User: The target is probable lipoprotein NlpC from Oceanospirillaceae: MKIQNICENANLFFYRSLSIVIVSGLLSGCVSNQPYHNPLVDRAYVPVKNQLQAHYSKWNGTPYKFGGASRQGVDCSAFVLMTYRDLFNVNLPRTTKAQARSGPEIPRQSVRPGDLVLFKTSMFNRHVGIYVGSEQFIHVSSSKGVTQSRLDNSYWSAKYWKAVRPSNLLLQ

The starting nanobody is: QLQLVESGGGLVQAGGSLRLSCTASGSTFLMGWFRQGPGKEREFVAVILLILGSTYYVDSVKGRFTISRDNAKNTLYLQMNSLKSEDTAVYYCAAAGGLNLGQFYWGKGTRVTVSS

Expert: All structures and outcomes here are computed predictions, not laboratory measurements.

User: Would L30->E, S54->G and G102->I make a stronger or weaker candidate?

Expert: Far weaker, by prediction. Originally, binder L30 rests against target Y45, S54 hydrogen-bonds to target Q51, and G102 grazes target R112 and R165. The candidate has no reliable pose, and no single swap can be blamed.

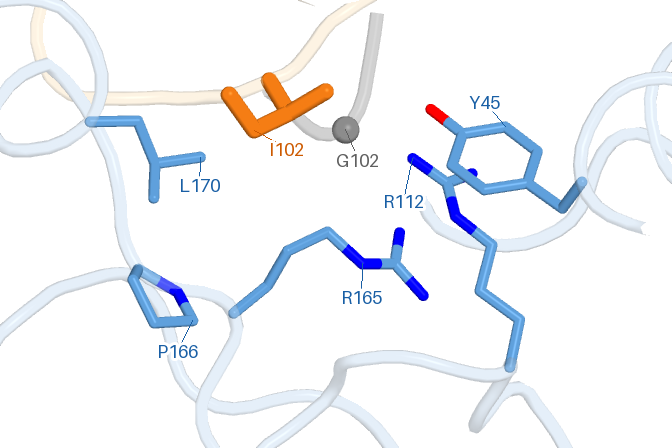
G102->I overlaid on the earlier pose, old residue gray and new orange, with target Y45, R112 and R165 in blue. In every panel, a dashed line is a polar contact in that particular model; the discussion ignores those that don't recur across predictions.

User: Does the G102->S candidate bind less or more avidly than the incumbent?

Expert: Less avidly, as modelled. The pose shifts, and serine brushes target S32 and V41 instead of the arginines. Binder L99 gains contacts while L30, F34 and F44 lose some, leaving the cause unclear.

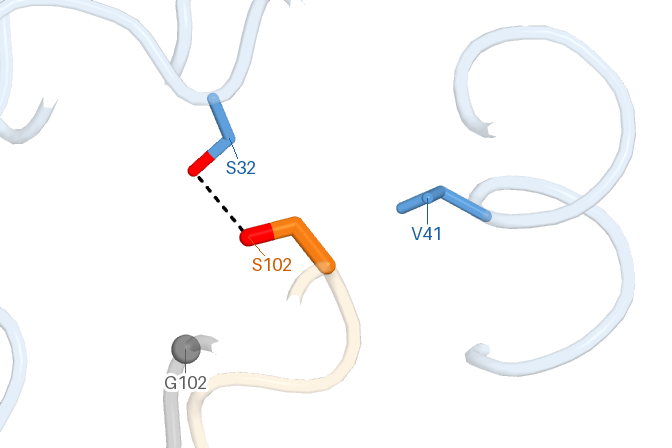
G102->S in the new pose, with target S32 and V41.

User: Do L52->V, L101->F and G102->E improve recognition?

Expert: No, predicted recognition is about unchanged, so the starting design stays. Binder residue 101 moves from target P166 and S167 to Y36, P104 and I106. V52 adds target L87, but E102 finds no stable partner and binder S54 loses its hydrogen bond.

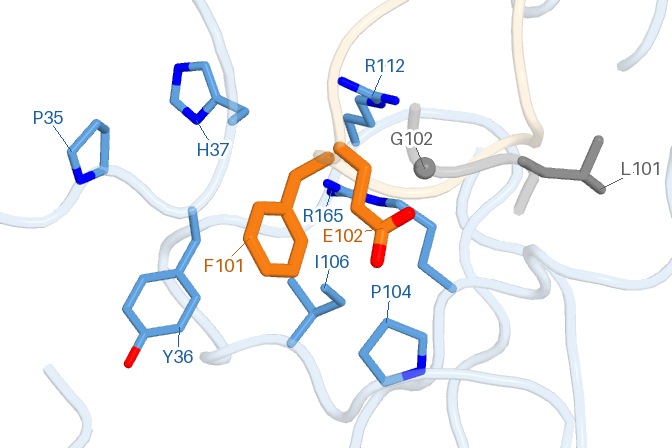
L101->F and G102->E in the new pose, with target Y36, P104, I106 and R112.

User: Would V47->I strengthen or weaken binding?

Expert: It is predicted to weaken it greatly. Valine sits against target A44 and P47, whereas isoleucine yields no dependable pose. This helical surface may leave no room for an extra carbon.

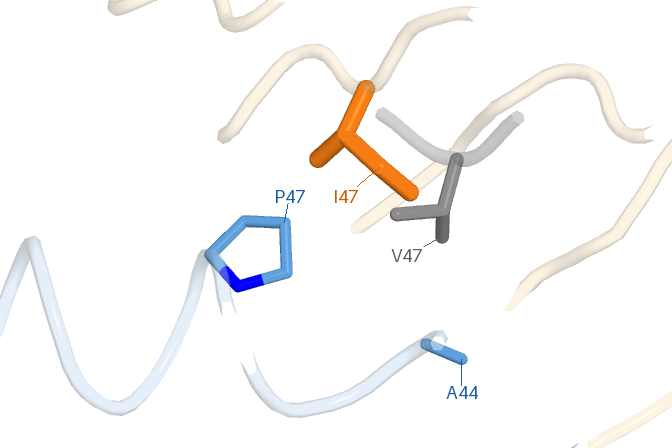
V47->I, with target A44 and P47.

User: With L101->N and G102->D, is binding less or more avid?

Expert: About equally avid, as computed, and neither swap is kept. Residue 101 trades packing against target P166 and S167 for glancing contacts with Y45 and R112. Aspartate, like glycine, only skims the target arginines.

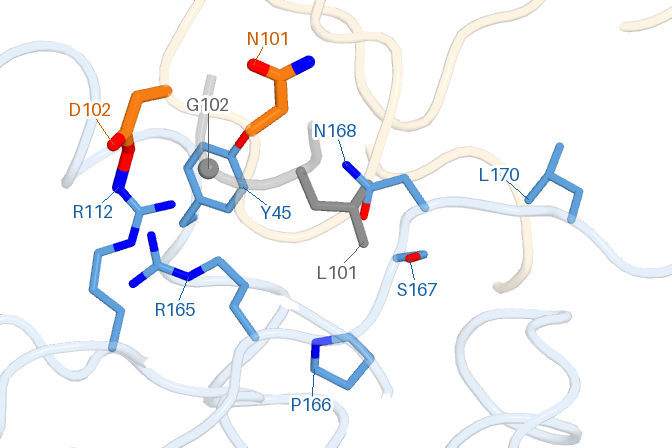
L101->N and G102->D, with target Y45, R112, R165 and P166.

User: Does L52->G improve recognition?

Expert: No, modelled recognition is essentially unaffected, and leucine stays. Packing against target Q51 fades and binder S54 loses its hydrogen bond there, but a new one from binder I51's backbone may compensate.

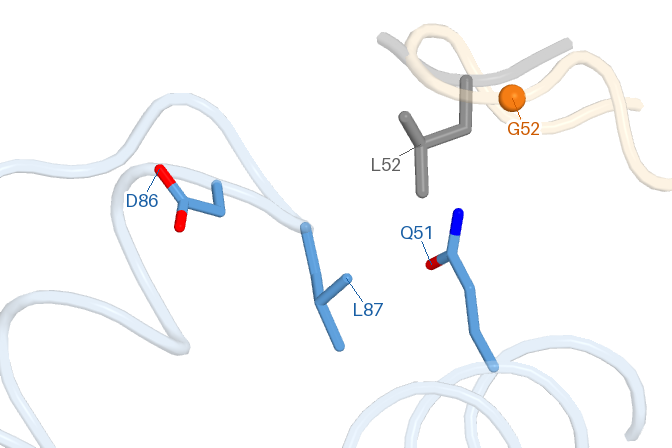
L52->G, with target Q51, D86 and L87.

User: Would G102->E alone make a stronger or weaker candidate?

Expert: Stronger, by prediction, and it becomes the incumbent. Where glycine hardly touched, glutamate forms a salt bridge with target R112, lies against the Y36 to N38 loop and hydrogen-bonds to N38's backbone. In the shifted pose, binder L99 gains a backbone hydrogen bond to target Y45. Serine also recruited L99, so glutamate's own reach and charge probably make the difference, though candidate three suggests they depend on the accompanying residues.

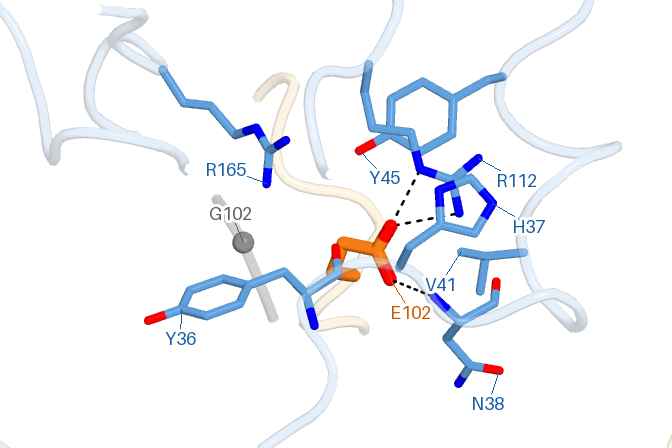
G102->E in the new pose, with target Y36, H37, N38 and R112.

User: Does the L99->E candidate bind less or more avidly?

Expert: Far less avidly, as modelled. Leucine nestles against target V48, Y84 and F88, while glutamate loses these contacts and the backbone bond to Y45. That hydrophobic patch likely disfavors a charge.

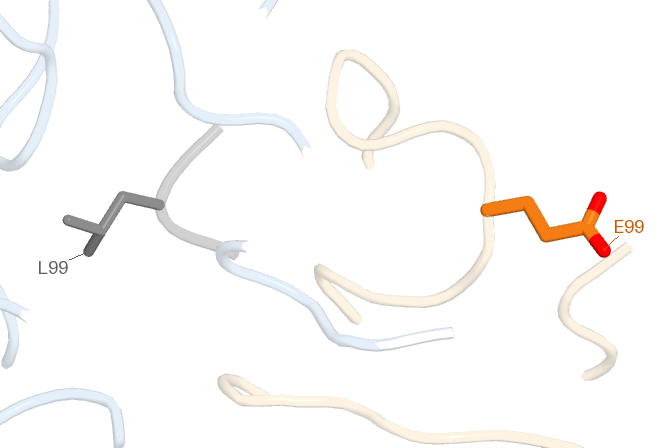
L99->E in the new pose, with no target residue near enough to draw.

User: Does L101->I improve recognition?

Expert: No, predicted recognition worsens. The incumbent's leucine lies against target A44 and Y45, its backbone hydrogen-bonded to Y45. Isoleucine meets target V41 and R112 instead, and binder L99 and N100 lose their bonds to target Y45 and R165. Branching nearer the backbone may distort this binder loop.

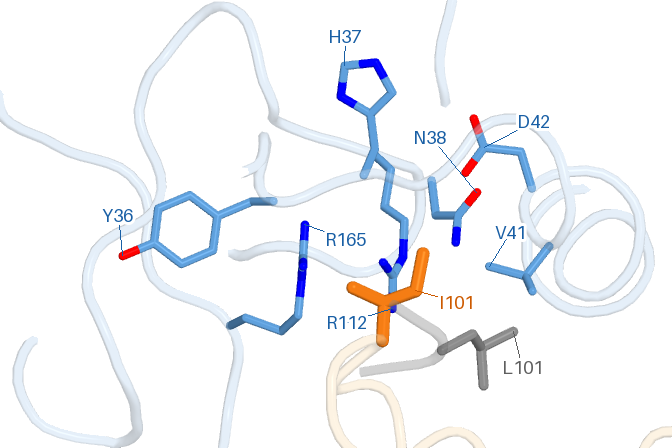
L101->I, with target V41, R112 and R165.

User: Would F29->L strengthen or weaken binding?

Expert: Weaken it, the prediction says. Phenylalanine touches target F88, whereas leucine holds no lasting contact and the binder docks differently. The lost packing may matter, but that does not establish a need for an aromatic ring.

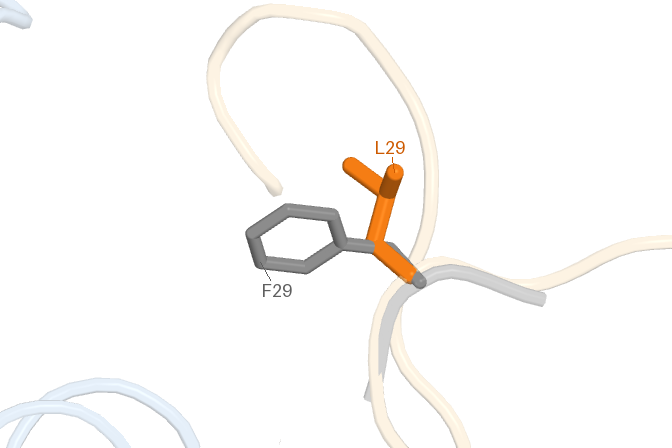
F29->L in the new pose, with no target residue near enough to draw.

User: With L30->V, I51->A and G97->L, is binding less or more avid?

Expert: More avid, as computed, and all three carry forward. Residue 30 loses its faint contacts, residue 51 keeps target F88 but releases N89, and residue 97 still only skims the target, now at L169. Binder F29 moves from target F88 to V90, and binder L49 gains target V48. This repacking may help, but no swap can be credited alone.

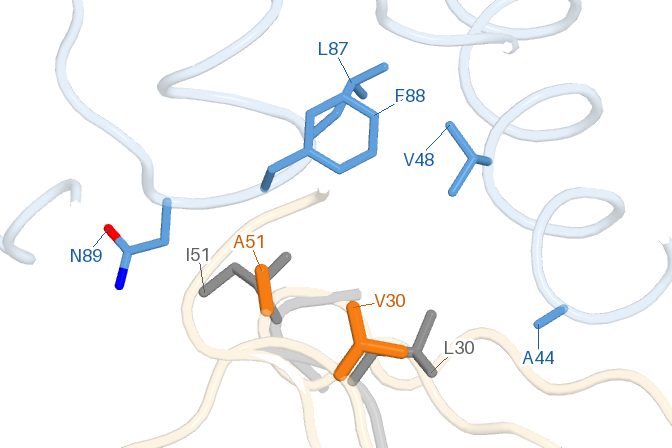
I51->A and L30->V, with target A44, V48, F88 and N89.

User: Does L99->Y improve recognition?

Expert: No, predicted recognition worsens sharply. The pose shifts, and tyrosine loses leucine's packing against target Y84 and F88 and its backbone bond to Y45. Together with glutamate's result, this suggests the site prefers a moderately sized, nonpolar side chain.

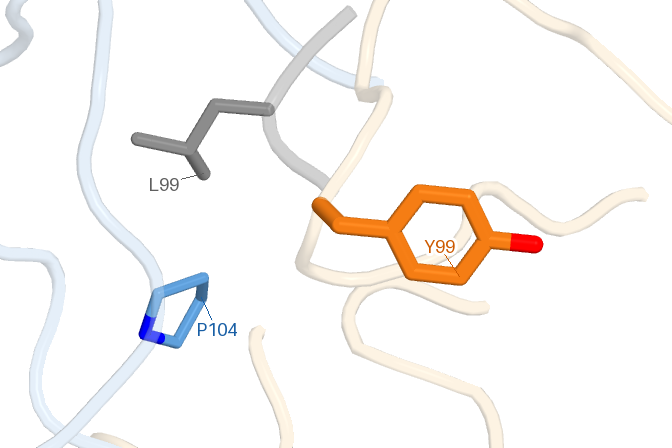
L99->Y in the new pose, with target P104.

User: Would Y56->M, L101->M and E102->N make a stronger or weaker candidate?

Expert: Weaker, by prediction. M101 preserves leucine's contacts, but M56 loses tyrosine's contact with target R43. N102 still holds the target loop, with a neutral hydrogen bond replacing the salt bridge to target R112. Either loss could contribute.

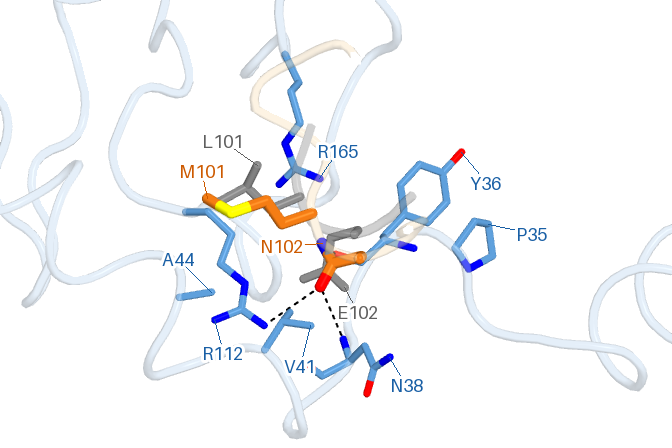
E102->N and L101->M, with target Y36, N38, A44 and R112.

User: Do L50->V, A51->G and N100->D make binding less or more avid?

Expert: About equally avid, as modelled, so the incumbent stays. Residue 50 has no stable contact either way, and residue 51 gives up target F88, which binder F29 regains. D100 turns asparagine's hydrogen bond with target R165 into a salt bridge, without net benefit in this combination.

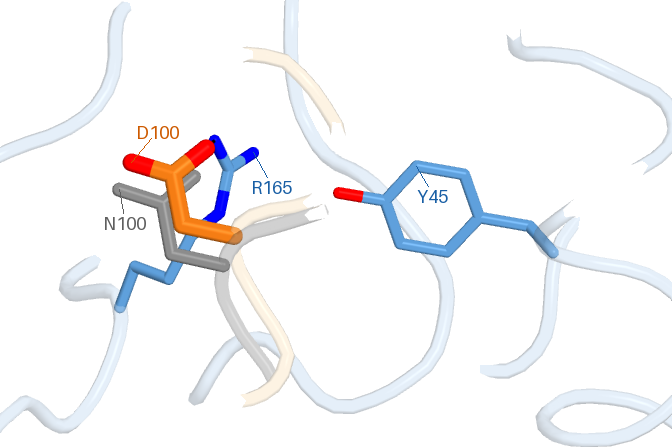
N100->D, with target Y45 and R165.

User: Do F29->V and F104->L improve recognition?

Expert: Yes, predicted recognition improves, and both are kept. V29 retains target V90 but lets go of L169, L170 and L171. L104 merely brushes target V41, where phenylalanine pressed against V41 and A44. These reduced contacts do not explain the gain.

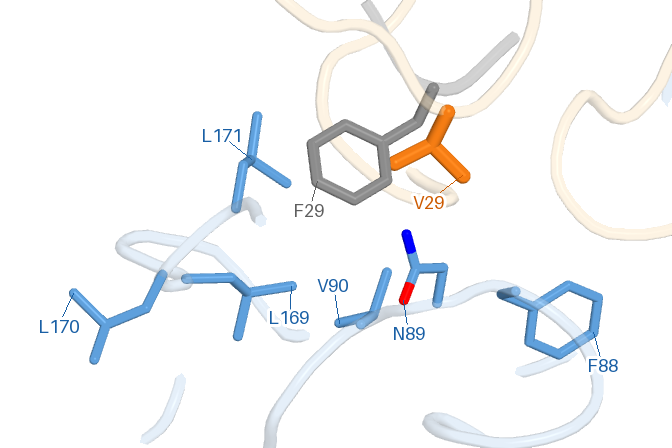
F29->V, with target V90, L169, L170 and L171.

User: Would L97->G and N100->D make a stronger or weaker candidate?

Expert: Far weaker, as computed. The binder docks differently: residue 97 loses target L171, and residue 100 leaves target R165 to graze S110. N100->D was tolerated in another combination, so suspicion falls on glycine's flexibility and lost packing, but neither swap is isolated.

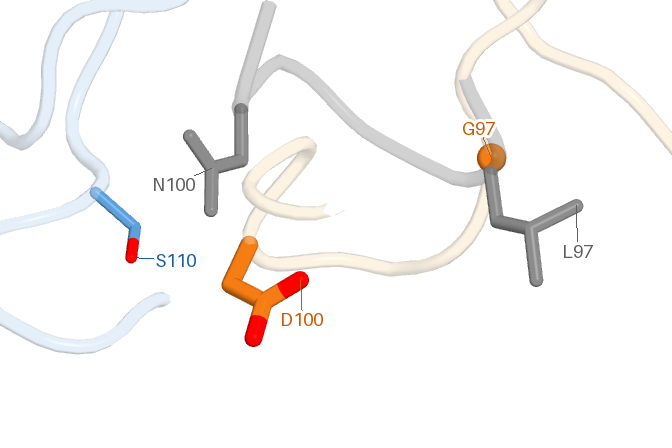
N100->D and L97->G in the new pose, with target S110.

User: Which design is best overall?

Expert: The incumbent, carrying F29->V, L30->V, I51->A, G97->L, G102->E and F104->L, is predicted to bind far better than the start: QLQLVESGGGLVQAGGSLRLSCTASGSTVVMGWFRQGPGKEREFVAVILLALGSTYYVDSVKGRFTISRDNAKNTLYLQMNSLKSEDTAVYYCAAALGLNLEQLYWGKGTRVTVSS

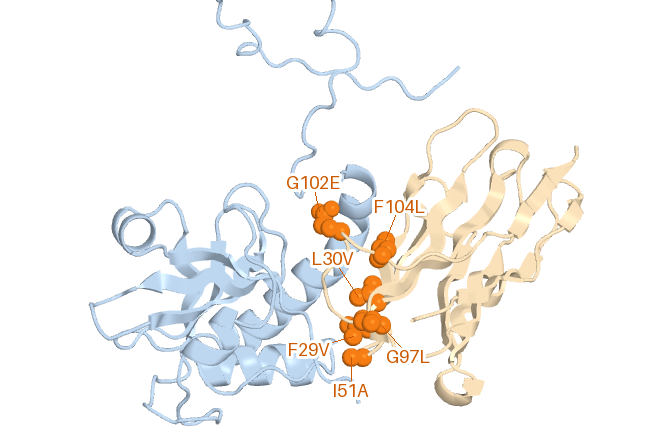
The final complex, target pale blue and binder pale orange, with side chains that differ from the start as orange spheres.

User: What does this target want from a binder?

Expert: The predictions favor closely fitted nonpolar packing bordered by polar contacts. Binder L99 covers target V48, Y84 and F88, binder L101 covers target A44 and Y45, and both backbones hydrogen-bond to Y45. Beside them, a long acidic side chain at 102 pairs with target R112, and a hydrogen-bond acceptor at 100 meets target R165. Binder F34, F44, V47, L49, Y56 and W106 supply aromatic and aliphatic packing along the target's helical stretch from L40 to Q51.

The predictions disfavor glutamate or tyrosine at binder position 99, serine at 102 and leucine at 29. Even conservative swaps to isoleucine at 47 or 101 fare worse, suggesting that shape matters there as well as hydrophobicity.